Biochemist: How does a minibinder hold a surface that mixes greasy side chains, charged groups and a strand whose backbone needs hydrogen-bond partners? That is the problem posed by this alcohol dehydrogenase catalytic domain-containing protein from Streptomycetaceae.

The target sequence is: MKAIVISAHGGPEVLTVTELPDPVPTDGEVLIRVKAFGLNHAEAYMRSGAWGQVAAVPGIECAGLVEADPSGTLAAGTKVVAILGGMGRTRNGSYAELVTVPAANVAAV

The starting binder is: DEIEEMYRLIAKYSDLVTDDTKIFLRRSDNGKISVFTIDKKTGNVYPLKGKDPSEDVYRIAAALRRLWRRRQ

Here is the predicted structure of the unmutated complex.
Amino acid sequence: MKAIVISAHGGPEVLTVTELPDPVPTDGEVLIRVKAFGLNHAEAYMRSGAWGQVAAVPGIECAGLVEADPSGTLAAGTKVVAILGGMGRTRNGSYAELVTVPAANVAAV
Amino acid sequence: DEIEEMYRLIAKYSDLVTDDTKIFLRRSDNGKISVFTIDKKTGNVYPLKGKDPSEDVYRIAAALRRLWRRRQ
Repeated sequence: MKAIVISAHGGPEVLTVTELPDPVPTDGEVLIRVKAFGLNHAEAYMRSGAWGQVAAVPGIECAGLVEADPSGTLAAGTKVVAILGGMGRTRNGSYAELVTVPAANVAAV
Repeated sequence: DEIEEMYRLIAKYSDLVTDDTKIFLRRSDNGKISVFTIDKKTGNVYPLKGKDPSEDVYRIAAALRRLWRRRQ
């Protein structure tokens, strides 16, 4: 899937579009097909290096459609929003076609 | 191709982010990209690129606001 990746420290120019493997949700995670993502100061801090080590893909929030929920709680195609849960820091974030997020950080719209 | 357009729009809109507002890049069902601000305190939505926000955009903004408040 296509994702927007931090290639160096700096301004928005350090972001590049890259092809990455599709993320696979484990138990307790939801796979979201991203339709919208937010621009926040957090992503500027991620790409600037101010927060030290971060994930390759930034982005701390999104809206989209459930692609898969291994728990079976959310049906595929459900409209959801997601925030945090490690996105952009400890897991690849929302600046991508797909993201995995802990279920606790996901809500139906 | 839609991710490519969203990528280009990041550079254009990143400097407009404030402590009180966030900017959302959203692709619609027809593949067009819209850009809007969300006021973090009120949940009000204002267009920056594209037509006025749809009912879906307002529902997304409200859901995000509730989720952010709940994360405490």

Structural biologist: The structures and every gain or loss in binding are computed, with no measurement to confirm them. The binder's first strand pairs with the target's backbone from Lys35 to Leu39, while two helices cover largely hydrophobic patches.

Biochemist: What does V17D do, in the binder loop before that strand?

Structural biologist: The modelled interface deteriorates. The valine rests against target Leu39, Asn40 and His41, and its backbone hydrogen-bonds to His41. Aspartate only grazes them and loses the bond, perhaps because a charge sits poorly beside leucine.

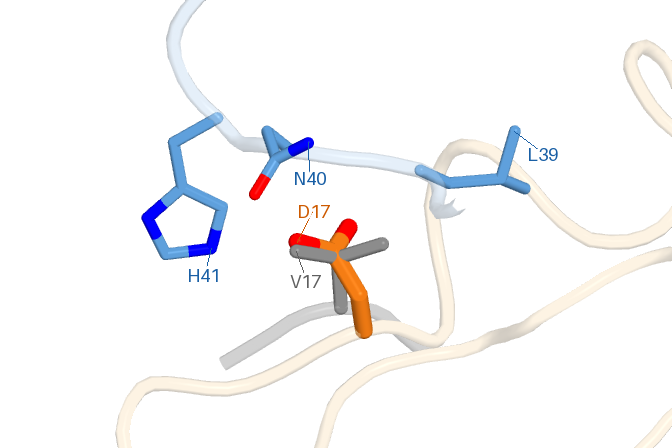
V17D beside target Leu39, Asn40 and His41, with the old side chain gray, the new one orange and the target blue. Here and below, any dashes link polar atoms that lie close in one sampled model; some don't hold up in repeat predictions, and the text doesn't count them.

Biochemist: What about S14A in the first helix, L25N in the strand and W68Y in the second helix?

Structural biologist: That design comes out behind in the prediction. Asn25 keeps the backbone pairing but loses target Leu39. Tyr68 still hydrogen-bonds to target Glu61 but covers less surface, and binder position 14 stays peripheral. Reduced hydrophobic contact may be the cost, though no edit is isolated.

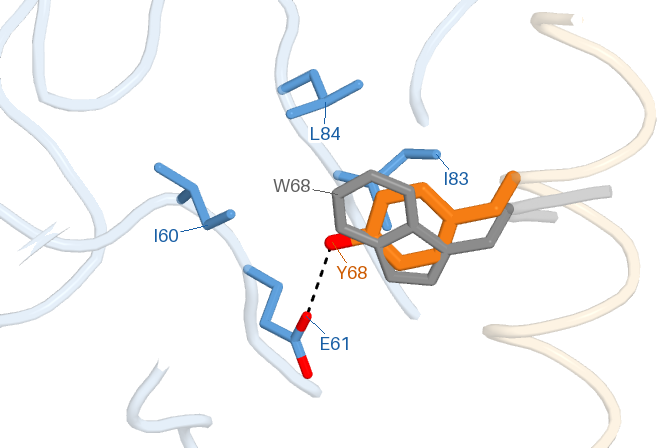
W68Y with target Ile60, Glu61, Ile83 and Leu84.

Biochemist: And M6Y in the first helix, with V17Q?

Structural biologist: It underperforms in silico. Tyr6 meets target Phe37 as methionine does. Gln17 keeps its neighbors but bonds to the backbone of target Asn40 in place of His41, which also loses its bond to binder Asp19. A disturbed loop could contribute.

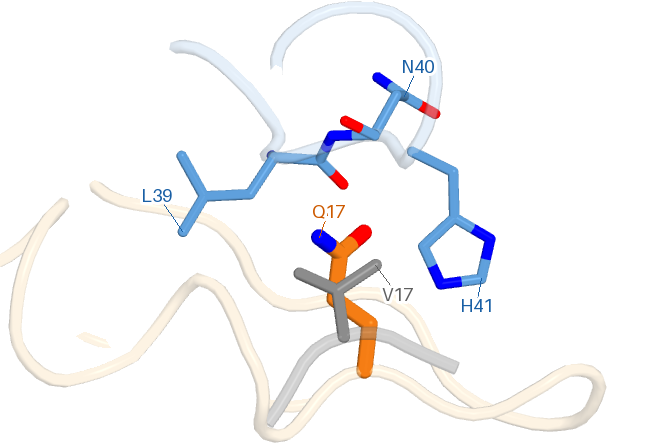
V17Q with target Leu39, Asn40 and His41.

Biochemist: How do I3V and R70Y fare, at opposite ends of the binder?

Structural biologist: They give a predicted loss. The smaller Val3 trades target Ile4 and Ala96 for Val17 and Glu97. Arg70 only brushes the target, and tyrosine finds no lasting partner there.

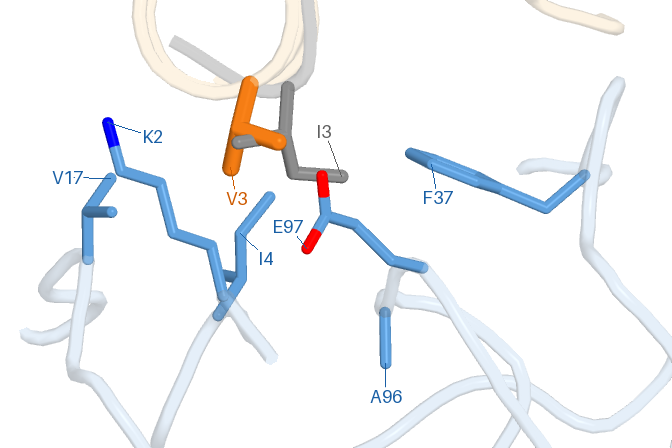
I3V among target Lys2, Ile4, Val17, Ala96 and Glu97.

Biochemist: Suppose I3N comes with T18L in the loop and K22D in the strand?

Structural biologist: The modelled interface deteriorates sharply. Asn3 lets go of target Lys2, Ile4 and Ala96, reaching only Val17, while Leu18 remains marginal. Asp22 replaces a salt bridge to target Glu61 with a like charge. Both repulsion and lost packing plausibly hurt.

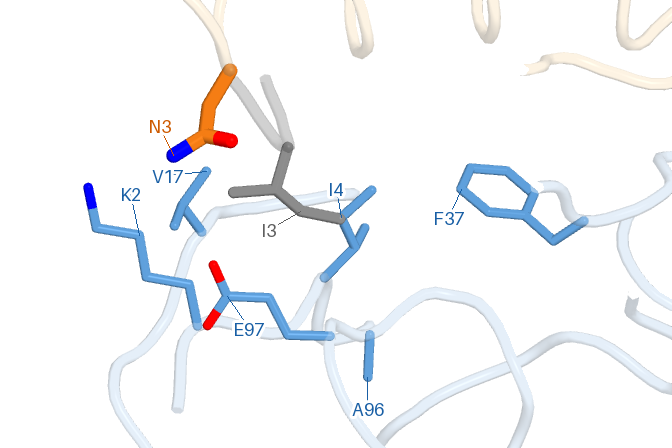
I3N among target Lys2, Ile4, Val17 and Ala96.

Biochemist: What happens with L67W alone, in the second helix?

Structural biologist: The design is less likely to bind, by the model. Leucine lies against target Val81, Ala82, Ile83 and Ala107. Tryptophan leaves the first two for Asn105 and Val106, bonding to the Asn105 backbone. Its ring may be too bulky for leucine's seat.

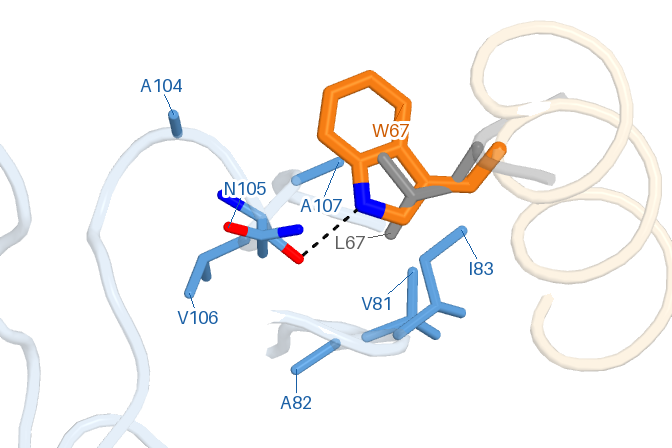
L67W with target Val81 to Ile83 and Ala104 to Ala107.

Biochemist: And K22S, still on the starting binder?

Structural biologist: A predicted gain, so this becomes the working design. Serine exchanges the salt bridge to target Glu61 for a hydrogen bond. Binder Lys40 also gains a bond to target Asn40, and binder Leu64 reaches Glu61. A small, neutral polar group apparently fits better than a long charged one.

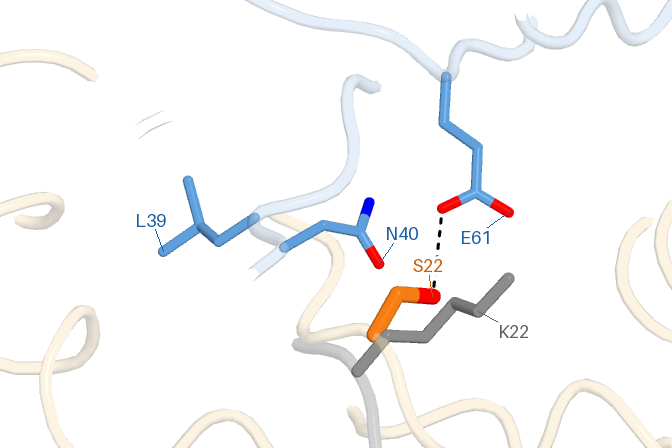
K22S with target Leu39, Asn40 and Glu61.

Biochemist: What comes of adding I3F and W68R?

Structural biologist: The pair comes out ahead in the prediction, and both are carried forward. Phe3 keeps isoleucine's partners and adds target Ala3 and Tyr95. Arg68 gives up some of tryptophan's packing but forms a salt bridge with target Glu61. The broader ring at position 3, the charge pairing or both could be responsible.

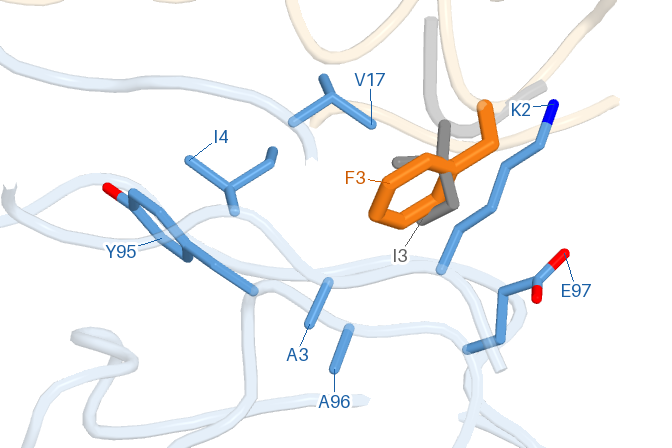
I3F with target Lys2 to Ile4, Val17 and Tyr95 to Glu97.

Biochemist: How about A11K and D56E, one in each helix?

Structural biologist: That design underperforms in silico. Lys11 still touches target Pro12, and Glu56 retains the salt bridge to target Lys79. The cost may lie elsewhere, as the first helix loses contacts with target Lys2, Leu15 and Tyr95.

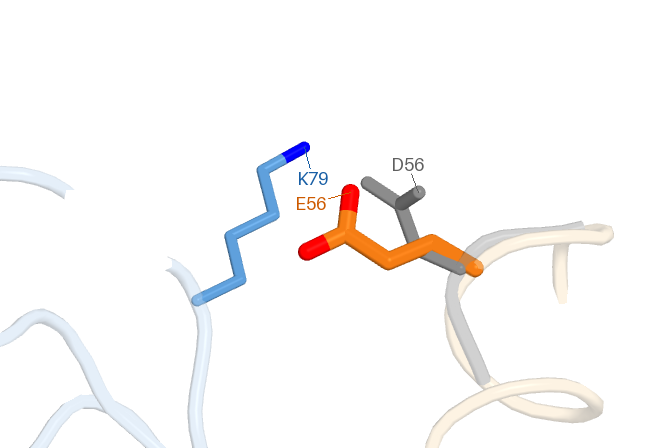
D56E beside target Lys79.

Biochemist: What does F24L do, in the middle of the strand?

Structural biologist: It brings a predicted loss. Phenylalanine spans target Ala36, Phe37, Gly38, Glu61 and Cys62, whereas leucine reaches only the first two. The ring seems to bridge two stretches of the target that leucine cannot.

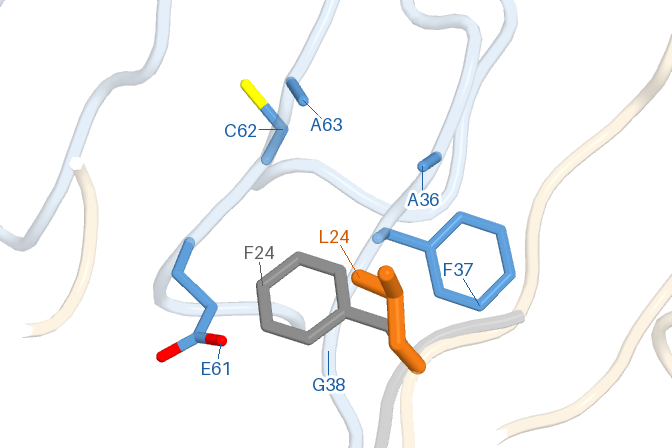
F24L with target Ala36 to Gly38 and Glu61 to Ala63.

Biochemist: And L25V, with G43A in the third strand and R71F in the second helix?

Structural biologist: The modelled interface improves, and all three join the working design. Val25, a residue well suited to strands, preserves contact with target Phe37 and Leu39. Ala43 makes no stable target contact. Phe71 leaves arginine's partner, target Leu84, for Ile83 and Asn105. A steadier strand or the new ring could help, but their effects cannot be separated.

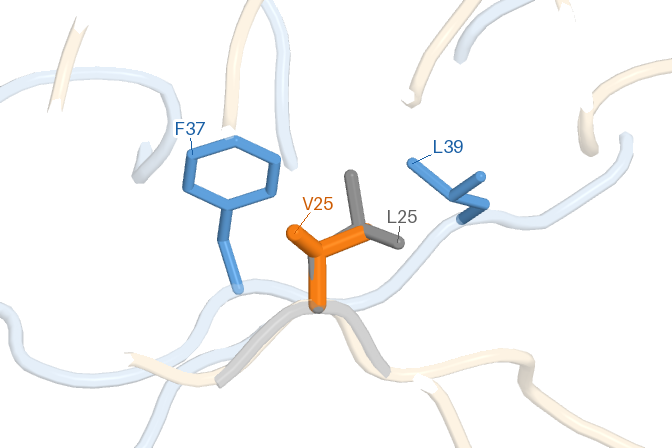
L25V against target Phe37 and Leu39.

Biochemist: What if A11K and F24L are combined with R26Y in the first strand?

Structural biologist: The prediction is essentially level, so the working design stands. Leu24 and Tyr26 touch only target Ala36, and binder Ser22 loses its hydrogen bonds. Meanwhile, Lys11 settles against target Pro12 and Leu15, and binder Asp15 forms a salt bridge with target Arg47, possibly offsetting those losses.

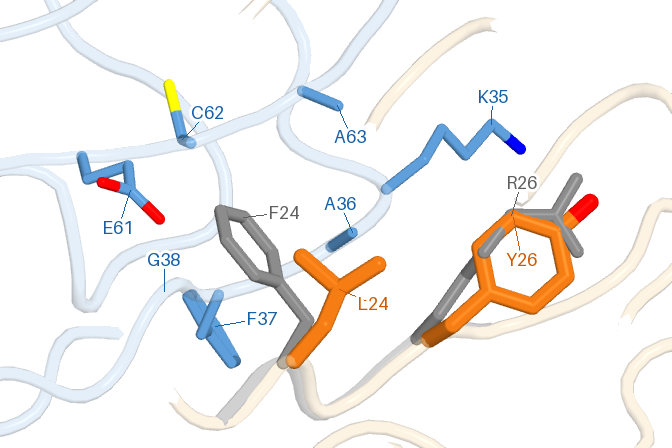
F24L and R26Y with target Lys35 to Gly38 and Glu61 to Ala63.

Biochemist: How does restoring starting residues with F3I, V25L and F71R turn out?

Structural biologist: It comes out behind in the prediction. Ile3 loses target Ala3 and Val17, Leu25 keeps valine's contacts, and Arg71 hardly reaches the target. This is consistent with the rings being useful, without showing which matters more.

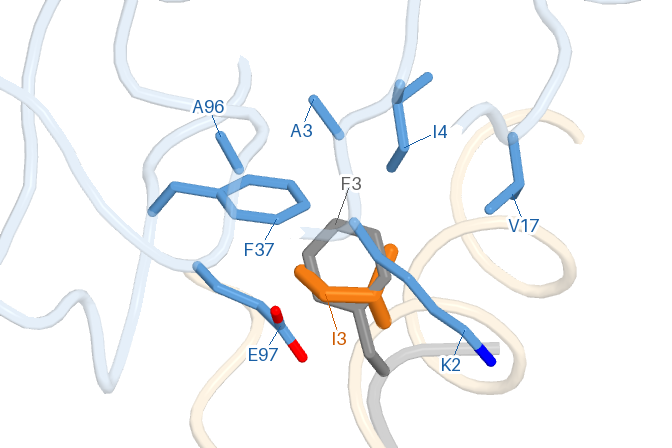
F3I with target Lys2 to Ile4, Val17, Ala96 and Glu97.

Biochemist: And F3I with R27K in the strand and K40R in a loop?

Structural biologist: That design is far less likely to bind, by the model. Lys27 and Arg40 keep their bonds to target Lys35 and Asn40, respectively. But Ile3 holds only target Lys2 and Glu97, and binder Tyr7 shifts from target Leu15 and Thr16 toward Ala3, Phe37 and Tyr95. The first helix may be displaced.

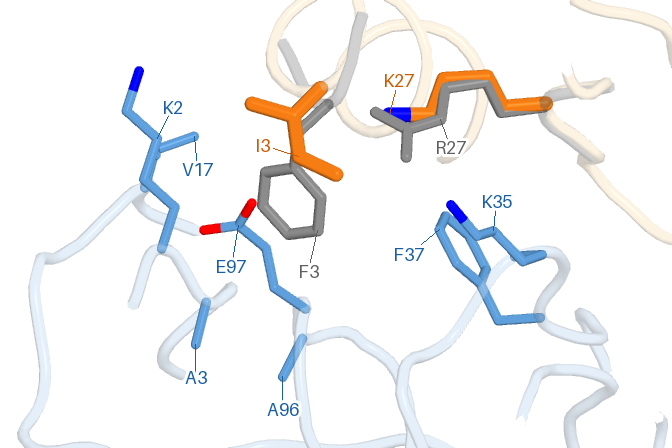
F3I and R27K with target Lys2, Val17, Lys35, Phe37 and Glu97.

Biochemist: What about F3Y and M6E, both in the first helix?

Structural biologist: Together they underperform in silico. Tyr3 gains a hydrogen bond to the backbone of target Ala96 but loses Ala3 and Glu97. Glu6 still meets target Phe37, where a carboxylate is probably a poorer partner than methionine.

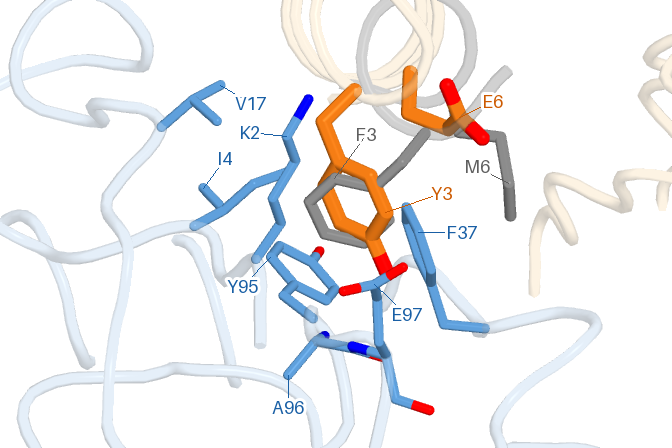
F3Y and M6E with target Lys2, Ile4, Phe37, Ala96 and Glu97.

Biochemist: And I23F and V25L in the strand, with R59W in the second helix?

Structural biologist: The predicted loss is large. Both strand residues keep their pairing and neighbors. Trp59 adds packing against target Ala63 and Lys79 but drops a bond to the Val109 backbone, and binder Tyr7 loses its bond to target Leu15. These changes do not clearly explain so steep a fall.

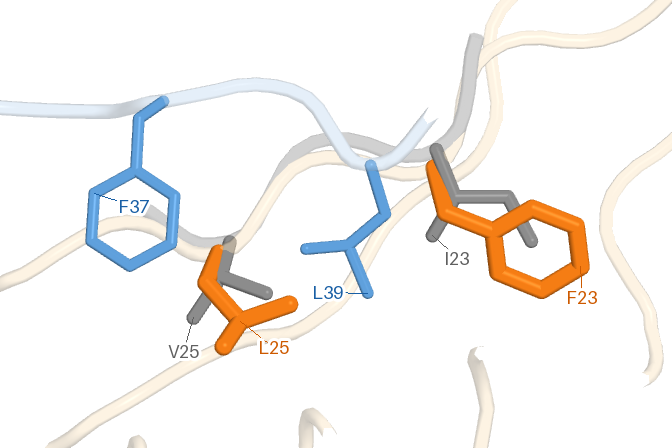
V25L and I23F against target Phe37 and Leu39.

Biochemist: Which design is best overall?

Structural biologist: The working design carrying I3F, K22S, L25V, G43A, W68R and R71F. It far outperforms the start in silico, with a confidently predicted interface.

Its sequence is: DEFEEMYRLIAKYSDLVTDDTSIFVRRSDNGKISVFTIDKKTANVYPLKGKDPSEDVYRIAAALRRLRRRFQ

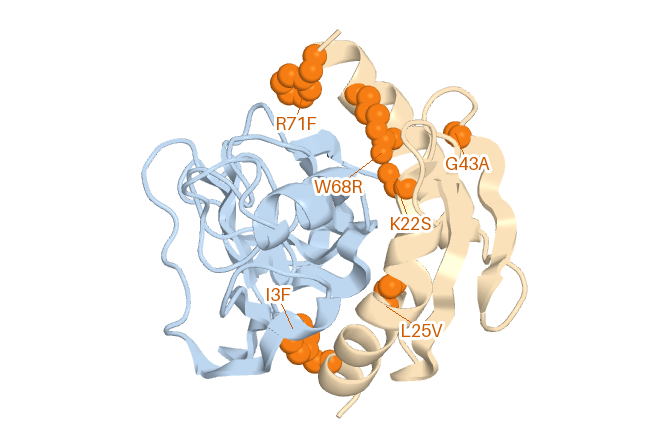
The whole final complex, with the target pale blue, the binder pale orange and side chains that differ from the start as orange spheres.

Biochemist: So what does this target want from a binder?

Structural biologist: The predictions favor a strand paired with the target through binder Ile23, Val25 and Arg27, with an aromatic Phe24 reaching across to target Glu61 and Cys62. They also favor a small polar residue at binder position 22, valine at 17 and leucine at 67, each supported by a single-edit comparison.

On the binder's first helix, Phe3, Met6, Tyr7 and Ile10 cover the hydrophobic patch around target Ile4, Leu15 and Phe37. On the second, Asp56 and Arg68 pair with target Lys79 and Glu61, and Phe71 lies on target Ile83. The case for binder Phe3, Val25, Arg68 and Phe71 rests on combined edits.

The predictions argue against aspartate at binder position 17, tryptophan at 67 and an uncompensated loss of the ring at 24. Less certainly, they disfavor acids beside target Glu61 or Phe37, and combinations that pull binder Tyr7 away from the backbone of target Leu15.